Scientist: What surface of the target does this binder cover?

Colleague: It covers a set of strands and neighbouring loops on an SRPBCC family protein from a Deltaproteobacteria bacterium, where aromatic and aliphatic side chains lie among arginines. The structures and binding effects I describe are all computed, not measured.

Scientist: Here is the target sequence: MPVSRFEVTSVVAAPPEEVWRRISTMAGVNAELGPIFRMTHPADVDSLSPDDVVPGERLFRSWVLLFGILPVDYDDLTLVEVRPGVGFQESSPMLSQRRWDHERALKAVPGGCRVTDRIAFEPRVAWLAPLYRVILPAMFRHRHRRLRAAFGDAESPPS

And here is the starting minibinder, 65 residues long: MKLFSSDYSTREEYEKEQHKGMIAVLALMAKLDPKFFDFFMSVIGGEDNPLDLTDEDREYLDSVN

In silico complex, binder last:
Amino acid sequence: MPVSRFEVTSVVAAPPEEVWRRISTMAGVNAELGPIFRMTHPADVDSLSPDDVVPGERLFRSWVLLFGILPVDYDDLTLVEVRPGVGFQESSPMLSQRRWDHERALKAVPGGCRVTDRIAFEPRVAWLAPLYRVILPAMFRHRHRRLRAAFGDAESPPS
Amino acid sequence: MKLFSSDYSTREEYEKEQHKGMIAVLALMAKLDPKFFDFFMSVIGGEDNPLDLTDEDREYLDSVN
Repeated sequence: MPVSRFEVTSVVAAPPEEVWRRISTMAGVNAELGPIFRMTHPADVDSLSPDDVVPGERLFRSWVLLFGILPVDYDDLTLVEVRPGVGFQESSPMLSQRRWDHERALKAVPGGCRVTDRIAFEPRVAWLAPLYRVILPAMFRHRHRRLRAAFGDAESPPS
Repeated sequence: MKLFSSDYSTREEYEKEQHKGMIAVLALMAKLDPKFFDFFMSVIGGEDNPLDLTDEDREYLDSVN
């Protein structure tokens, strides 16, 4: 079964270190996903610090809740690399995906920070792949809208 | 009903309570729409056991139906 891939990028009006402080927390992740989705986490896991991550080892199972109430997926959150202020690499099985590889990279640019998400995924149910090729990029476009709202939009593109 | 809460202080408590919550949702599905429950379990339940259902979980879910 072939792996599907996509990329979403935006530039926000804040430096990489400021962006990192938000996106590296579960509260920040949930600020990006809201109000559509919320990911659960243990109370004692607030941030995804390199000190708290064993590369390649599952941290916890995060349930993805539609509108904060209906579980529709899980993410066995597994970080293979975390570089503060620079980015991370996630390689996590999900209920819906046999393979979920997610890289987020931050790069300083004039006026702010370019945030790039690169995803590779392989659905457990192959005939659902066309659906995921539509909804997963849409979810990341939503997340980037939330990032731009939080930090300010350094780009002026048409929508 | 306190489903999928992040209130728990340790990862062990978190994982245990989230699994209970998943079982509660499956039990509700089985009660409300047994045909959809059977379909759902047939699609995701057999391959790698992605929900990590134990024999005890399966017995419980059978008893609800």

Would mutating the binder's Ser9 to His and Arg11 to Tyr tighten or loosen its grip?

Colleague: Neither, the predictions suggest. In the opening loop, position 9 only grazes the target either way. On the first helix, Tyr11 keeps the arginine's contact with target Pro42, adds one with Phe60 and hydrogen bonds to the Leu59 backbone. Those additions bring no clear gain, so the starting design remains the parent sequence, the one each mutant is built on.

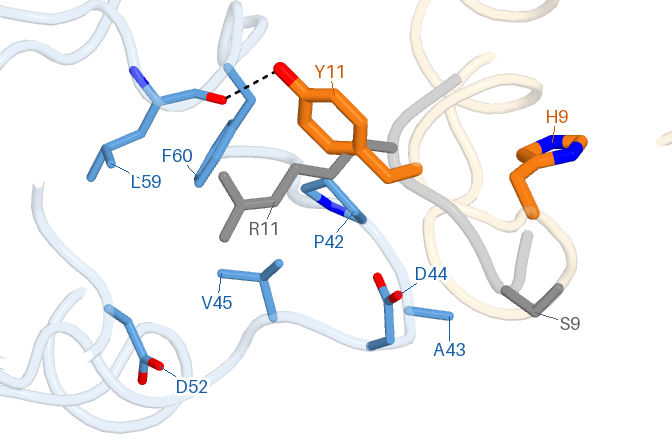
Arg11 to Tyr and Ser9 to His near target Pro42, Ala43, Leu59 and Phe60, with old side chains gray, new ones orange and target residues blue. In every panel, a dashed line is a polar contact in that particular model; some don't hold up in repeat predictions, and the text doesn't count them.

Scientist: Would you expect Met22 to Leu to loosen the binder's hold?

Colleague: Yes, it is predicted to loosen, so Met22 stays. Both side chains rest against target Trp63 from the first helix, and the contacts alone don't explain the loss. Flexible methionine may fit the ring better than branched leucine.

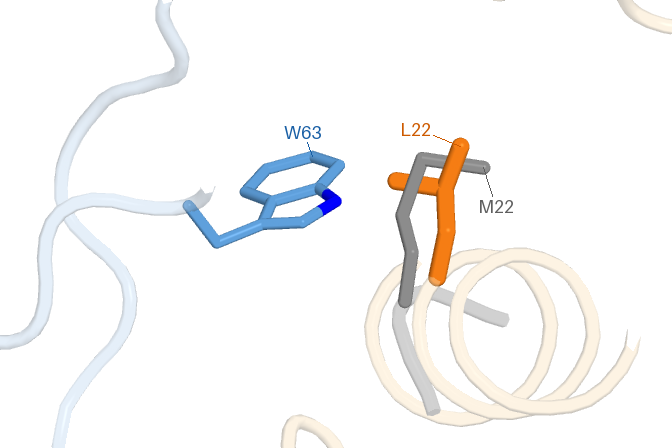
Met22 to Leu beside target Trp63.

Scientist: True or false: Leu51 to Val strengthens binding.

Colleague: False; predicted binding gets weaker. Leu51, in the loop after the second helix, touches target Tyr74 and Leu95, while valine reaches only Tyr74. It is probably too short to span that hydrophobic patch, and leucine is retained.

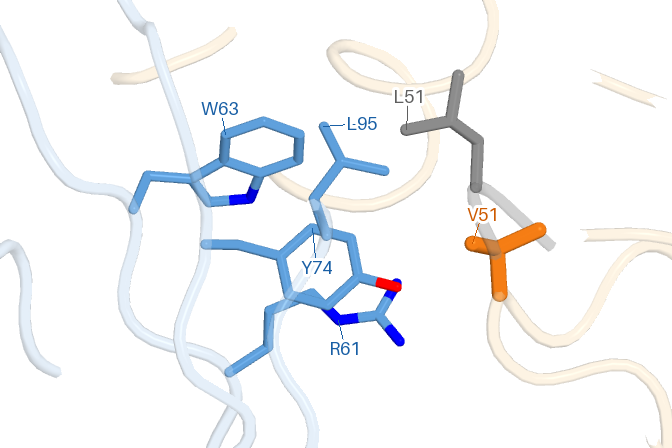
Leu51 to Val near target Tyr74 and Leu95.

Scientist: Relative to the parent sequence, would Glu15 to Leu with Leu51 to Met raise or lower binding?

Colleague: Lower it sharply, by prediction, and neither is kept. Glu15, on the first helix, normally forms a salt bridge with target Arg58 and a hydrogen bond to the Arg61 backbone, while binder Leu51 covers its hydrophobic patch. This mutant cannot be placed reliably on the target, so I can't describe new contacts or divide the blame.

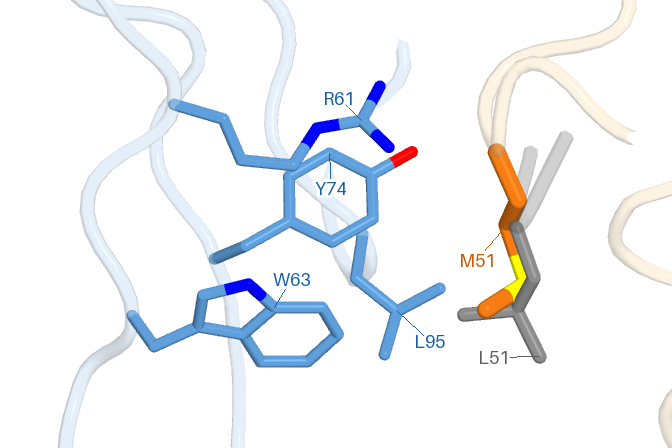
Leu51 to Met near target Arg61, Trp63, Tyr74 and Leu95.

Scientist: Would Arg11 to Tyr alone help or hurt?

Colleague: It is predicted to hurt badly, so Arg11 stays. Arginine lies against target Pro42, but with tyrosine no dependable binding arrangement emerges. The same mutation is tolerated alongside binder His9, which suggests that context matters, though the contacts don't show why.

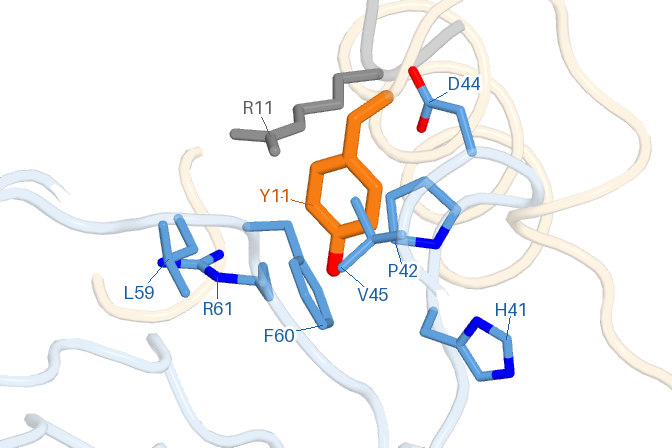
Arg11 to Tyr, laid onto the parent's pose, near target Pro42, Leu59 and Phe60.

Scientist: Would Glu15 to Leu by itself tighten or loosen the grip?

Colleague: Loosen it greatly in the model, and it is dropped. Leucine meets target Phe60 but gives up the Arg58 salt bridge and the bond to the Arg61 backbone. Binder Ser6 gains contact with target His41, yet the added packing apparently cannot replace those polar links.

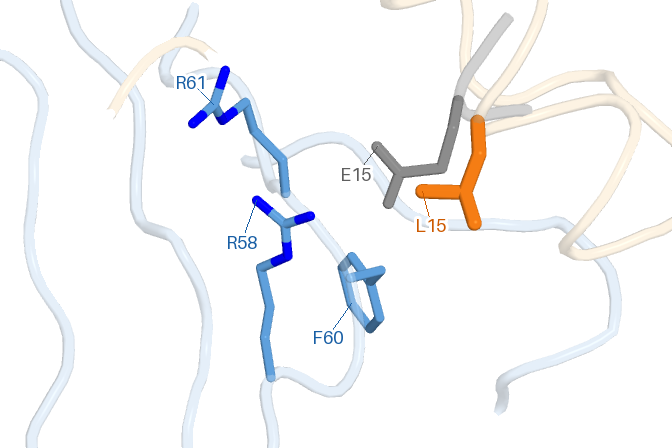
Glu15 to Leu beside target Arg58, Phe60 and Arg61.

Scientist: Would you expect Tyr8 to Val with Thr10 to Arg to loosen the hold?

Colleague: No, the predicted hold is about the same, and the parent sequence stands. In the opening loop, position 8 loses its backbone hydrogen bond with target Ala43, while Arg10 settles against target Asp44, which threonine only brushes. Elsewhere, binder Phe39 gains target Trp127, but binder Phe4 loses its packing and binder Asp7 nears the like charge of Asp44. Gains and losses may cancel.

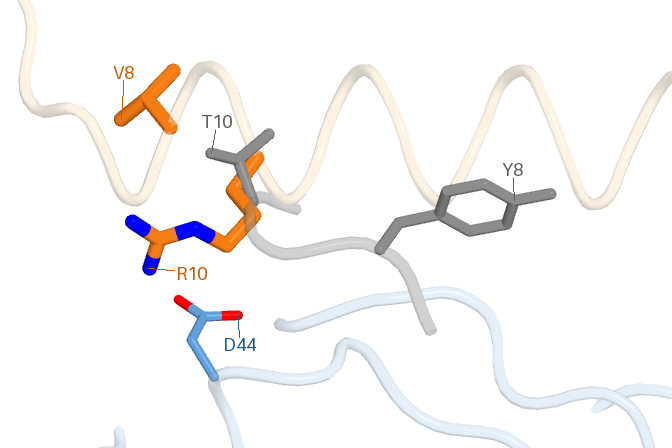
Thr10 to Arg and Tyr8 to Val, with target Asp44.

Scientist: True or false: Pro50 to Leu strengthens binding.

Colleague: False; computed binding is essentially unchanged, so proline stays. Either residue in this loop touches target Leu95 and hydrogen bonds to Tyr74 through its own backbone. Leucine also reaches target Arg124, to no evident benefit.

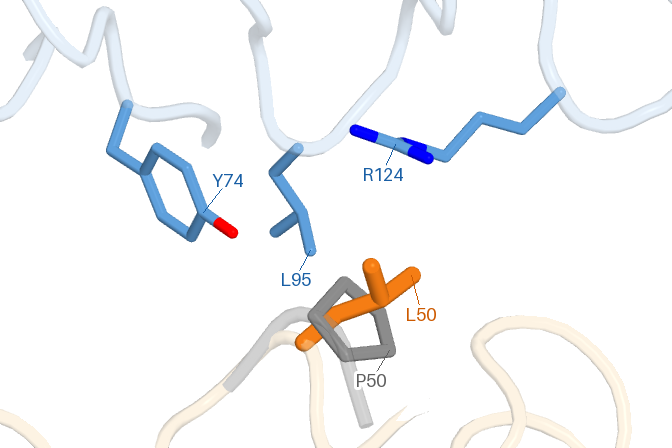
Pro50 to Leu among target Tyr74, Leu95 and Arg124.

Scientist: Would Tyr14 to Asn with Pro50 to Val be expected to raise or lower binding?

Colleague: Lower it a great deal, most likely, and both are dropped. From the first helix, Tyr14 nestles against target Thr40, His41, Pro42 and Phe60, hydrogen bonding to Thr40 and the Arg61 backbone. Asparagine keeps only Pro42, and binder Glu15 also loses its bond to Arg61. Val50 makes the same contacts as the tolerated leucine, so I suspect the missing ring, though this pair doesn't isolate it.

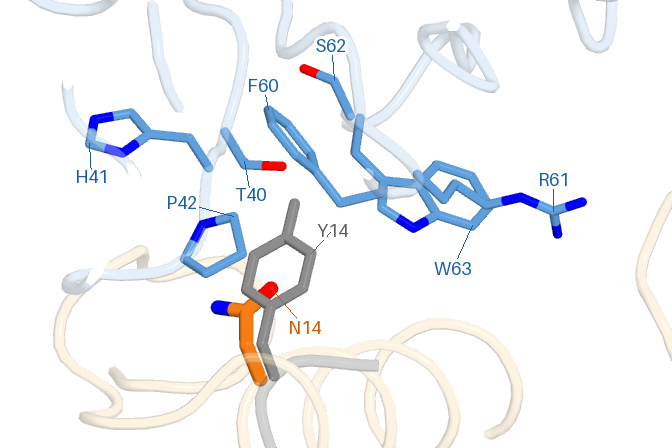
Tyr14 to Asn near target Thr40, His41, Pro42 and Phe60.

Scientist: Would Phe4 to Met with Pro50 to Phe help or hurt?

Colleague: Hurt, according to the prediction, so neither carries forward. In the opening loop, Met4 touches target Trp63, Leu65 and Pro71, just as phenylalanine does. Phe50 keeps the backbone bond to target Tyr74 but trades Leu95 for Arg124. A poorer fit at either site could be responsible.

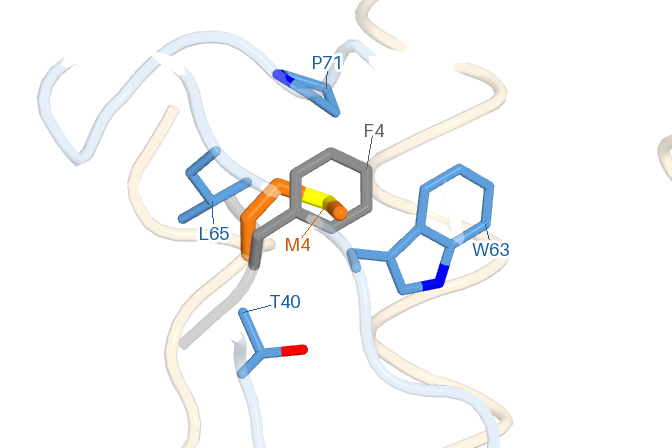
Phe4 to Met beside target Trp63, Leu65 and Pro71.

Scientist: Would Pro50 to Glu tighten or loosen the grip?

Colleague: Neither, as modelled, and proline stays. Glutamate exchanges the contacts with target Tyr74 and Leu95 for a backbone hydrogen bond to Arg61 and a salt bridge with Arg124. It also sits near target Asp76, where repulsion may offset the gain.

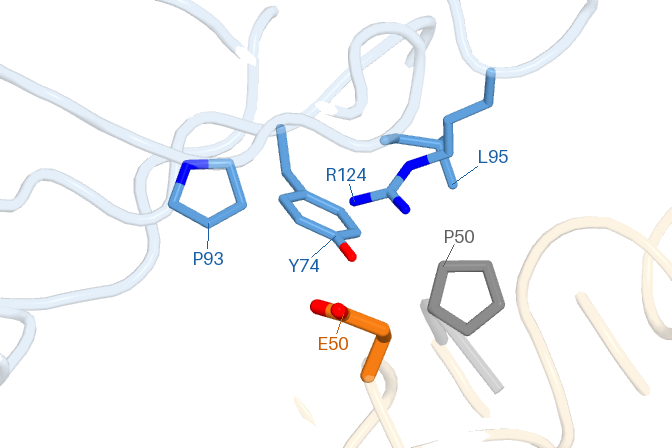
Pro50 to Glu near target Tyr74, Leu95 and Arg124.

Scientist: Would you expect Arg11 to Gln with Tyr14 to Trp to loosen the hold?

Colleague: No, the computed hold barely changes, and the parent sequence stands. Gln11 swaps contact with target Pro42 for a hydrogen bond to the Leu59 backbone. Trp14 loses tyrosine's hydrogen bonds but keeps its packing partners and adds target Arg61. Set beside the asparagine mutant, this suggests a large ring matters more here than the hydroxyl, although other contacts shift too.

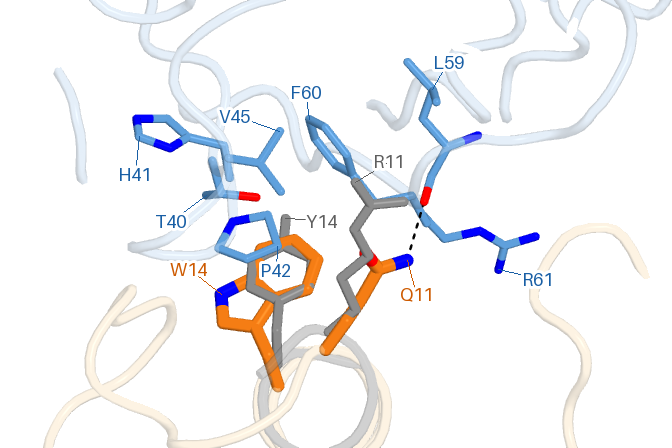
Tyr14 to Trp and Arg11 to Gln near target Thr40, Pro42, Leu59 and Phe60.

Scientist: True or false: Gln18 to Leu strengthens binding.

Colleague: True, predicted binding improves, and this mutant becomes the parent sequence. On the first helix, glutamine lies against target Trp63; leucine keeps that contact and reaches Thr40. A nonpolar side chain plausibly suits the aromatic surface better. Binder Phe39 also gains target Trp127, and the backbone bond with target Ala43 passes from binder Tyr8 to Ser6.

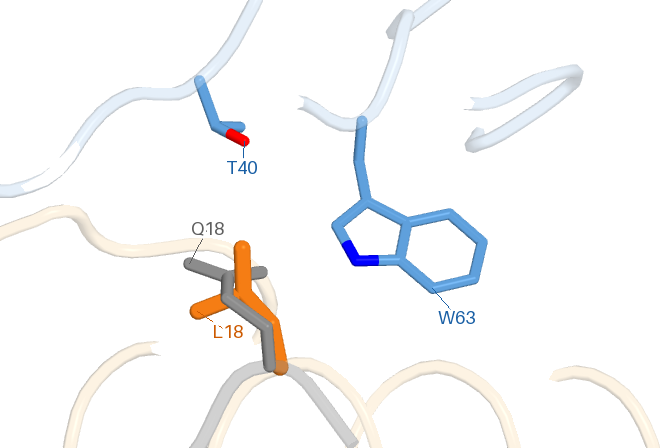
Gln18 to Leu beside target Thr40 and Trp63.

Scientist: Relative to that parent sequence, would Ser6 to Asp with Tyr8 to Phe raise or lower binding?

Colleague: Raise it, by prediction, and both join the parent sequence. Asp6 keeps serine's hydrogen bond to the target's His41 backbone, loses the one with Ala43, and gains contact with Thr40 and a salt bridge with Arg38. Position 8 only skims Ala43 either way. The new charge pair is a plausible cause, but neither mutation appears alone. The second helix also gains contacts with target Leu95, Arg124 and Val125, while binder Glu15 loses its salt bridge with target Arg58, so that bridge seems dispensable here.

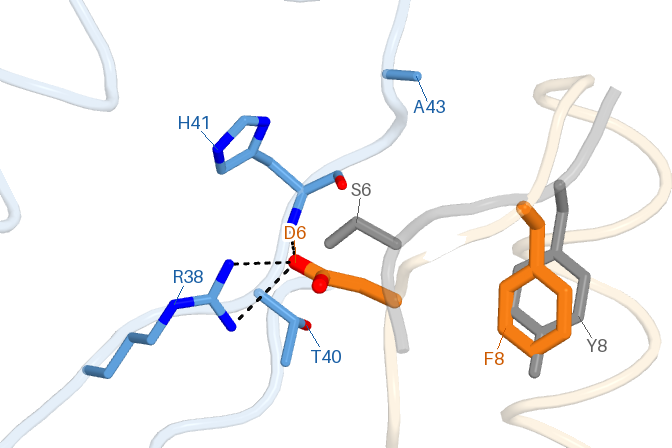
Ser6 to Asp and Tyr8 to Phe near target Arg38, Thr40, His41 and Ala43.

Scientist: Would Ile44 to Trp with Leu51 to Ser help or hurt?

Colleague: Hurt severely, in the model, so both are dropped. On the second helix, Trp44 keeps isoleucine's contacts with target Tyr74, Leu95 and Arg124 and adds a hydrogen bond to Tyr74. Ser51 makes no lasting contact, losing leucine's packing against target Tyr74 and its backbone bond to Arg61. That echoes the loss with valine at 51, though tryptophan's bulk may contribute.

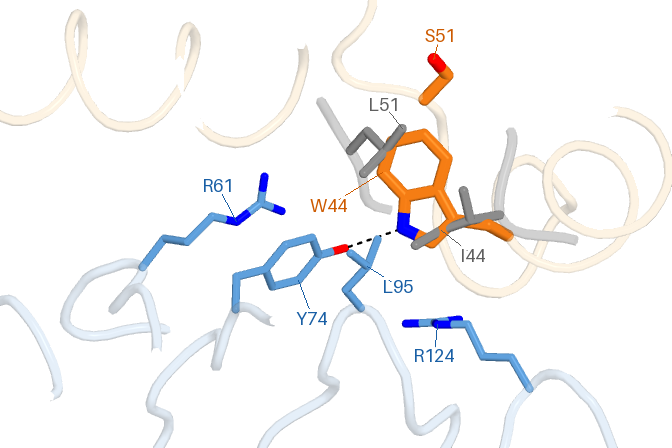
Ile44 to Trp and Leu51 to Ser near target Arg61, Tyr74, Leu95 and Arg124.

Scientist: Would Glu15 to Ser with Leu18 to Phe tighten or loosen the grip?

Colleague: Loosen it greatly, the prediction says, and neither is kept. In this parent, Glu15 leans on target Phe60, whereas serine finds no steady partner. Phe18 extends from target Trp63 to Arg61 and Ser62, and binder Phe39 loses target Val125. Either shortening position 15 or crowding position 18 could explain it.

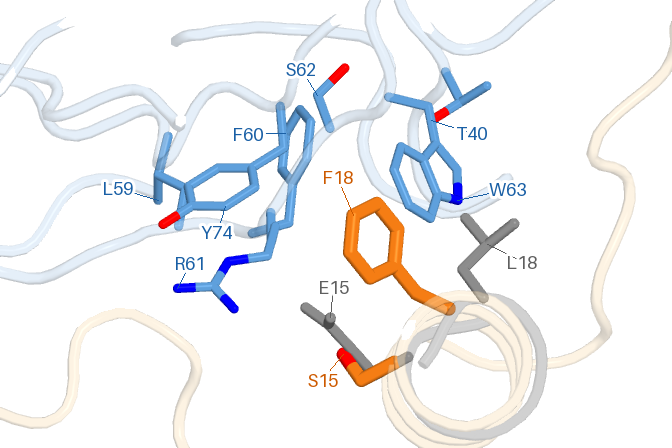
Leu18 to Phe and Glu15 to Ser near target Phe60, Arg61, Ser62 and Trp63.

Scientist: Which design comes out best overall?

Colleague: The one carrying Ser6 to Asp, Tyr8 to Phe and Gln18 to Leu. Its interface is confidently modelled, and its predicted binding is far better than at the start. Its sequence is: MKLFSDDFSTREEYEKELHKGMIAVLALMAKLDPKFFDFFMSVIGGEDNPLDLTDEDREYLDSVN

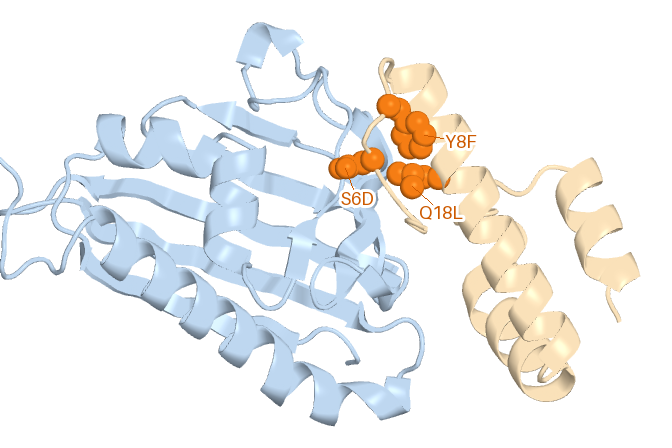
The whole final complex, with the target pale blue, the binder pale orange and the side chains of binder Asp6, Phe8 and Leu18 as orange spheres.

Scientist: So what does this target want from a binder?

Colleague: The predictions favor nonpolar cover for target Trp63, supplied by binder Phe4, Leu18 and Met22, and a large aromatic at binder position 14 against target Thr40, His41, Pro42 and Phe60. A second patch, around target Tyr74, Leu95, Arg124 and Val125, takes the binder's hydrophobic Phe39, Phe40, Val43, Ile44 and Leu51. Complementary charges accompany this packing: binder Asp6 pairs with target Arg38, binder Arg11 with target Asp44, and binder Asp52 with target Arg58 and Arg61.

On the binder, the predictions also favor keeping Glu15, since every mutant replacing it fares far worse. They argue against smaller side chains at 51, leucine at 22, tyrosine alone at 11 and probably a small residue at 14. Position 50 tolerates leucine or glutamate without benefit, so an extra contact or salt bridge need not improve predicted binding.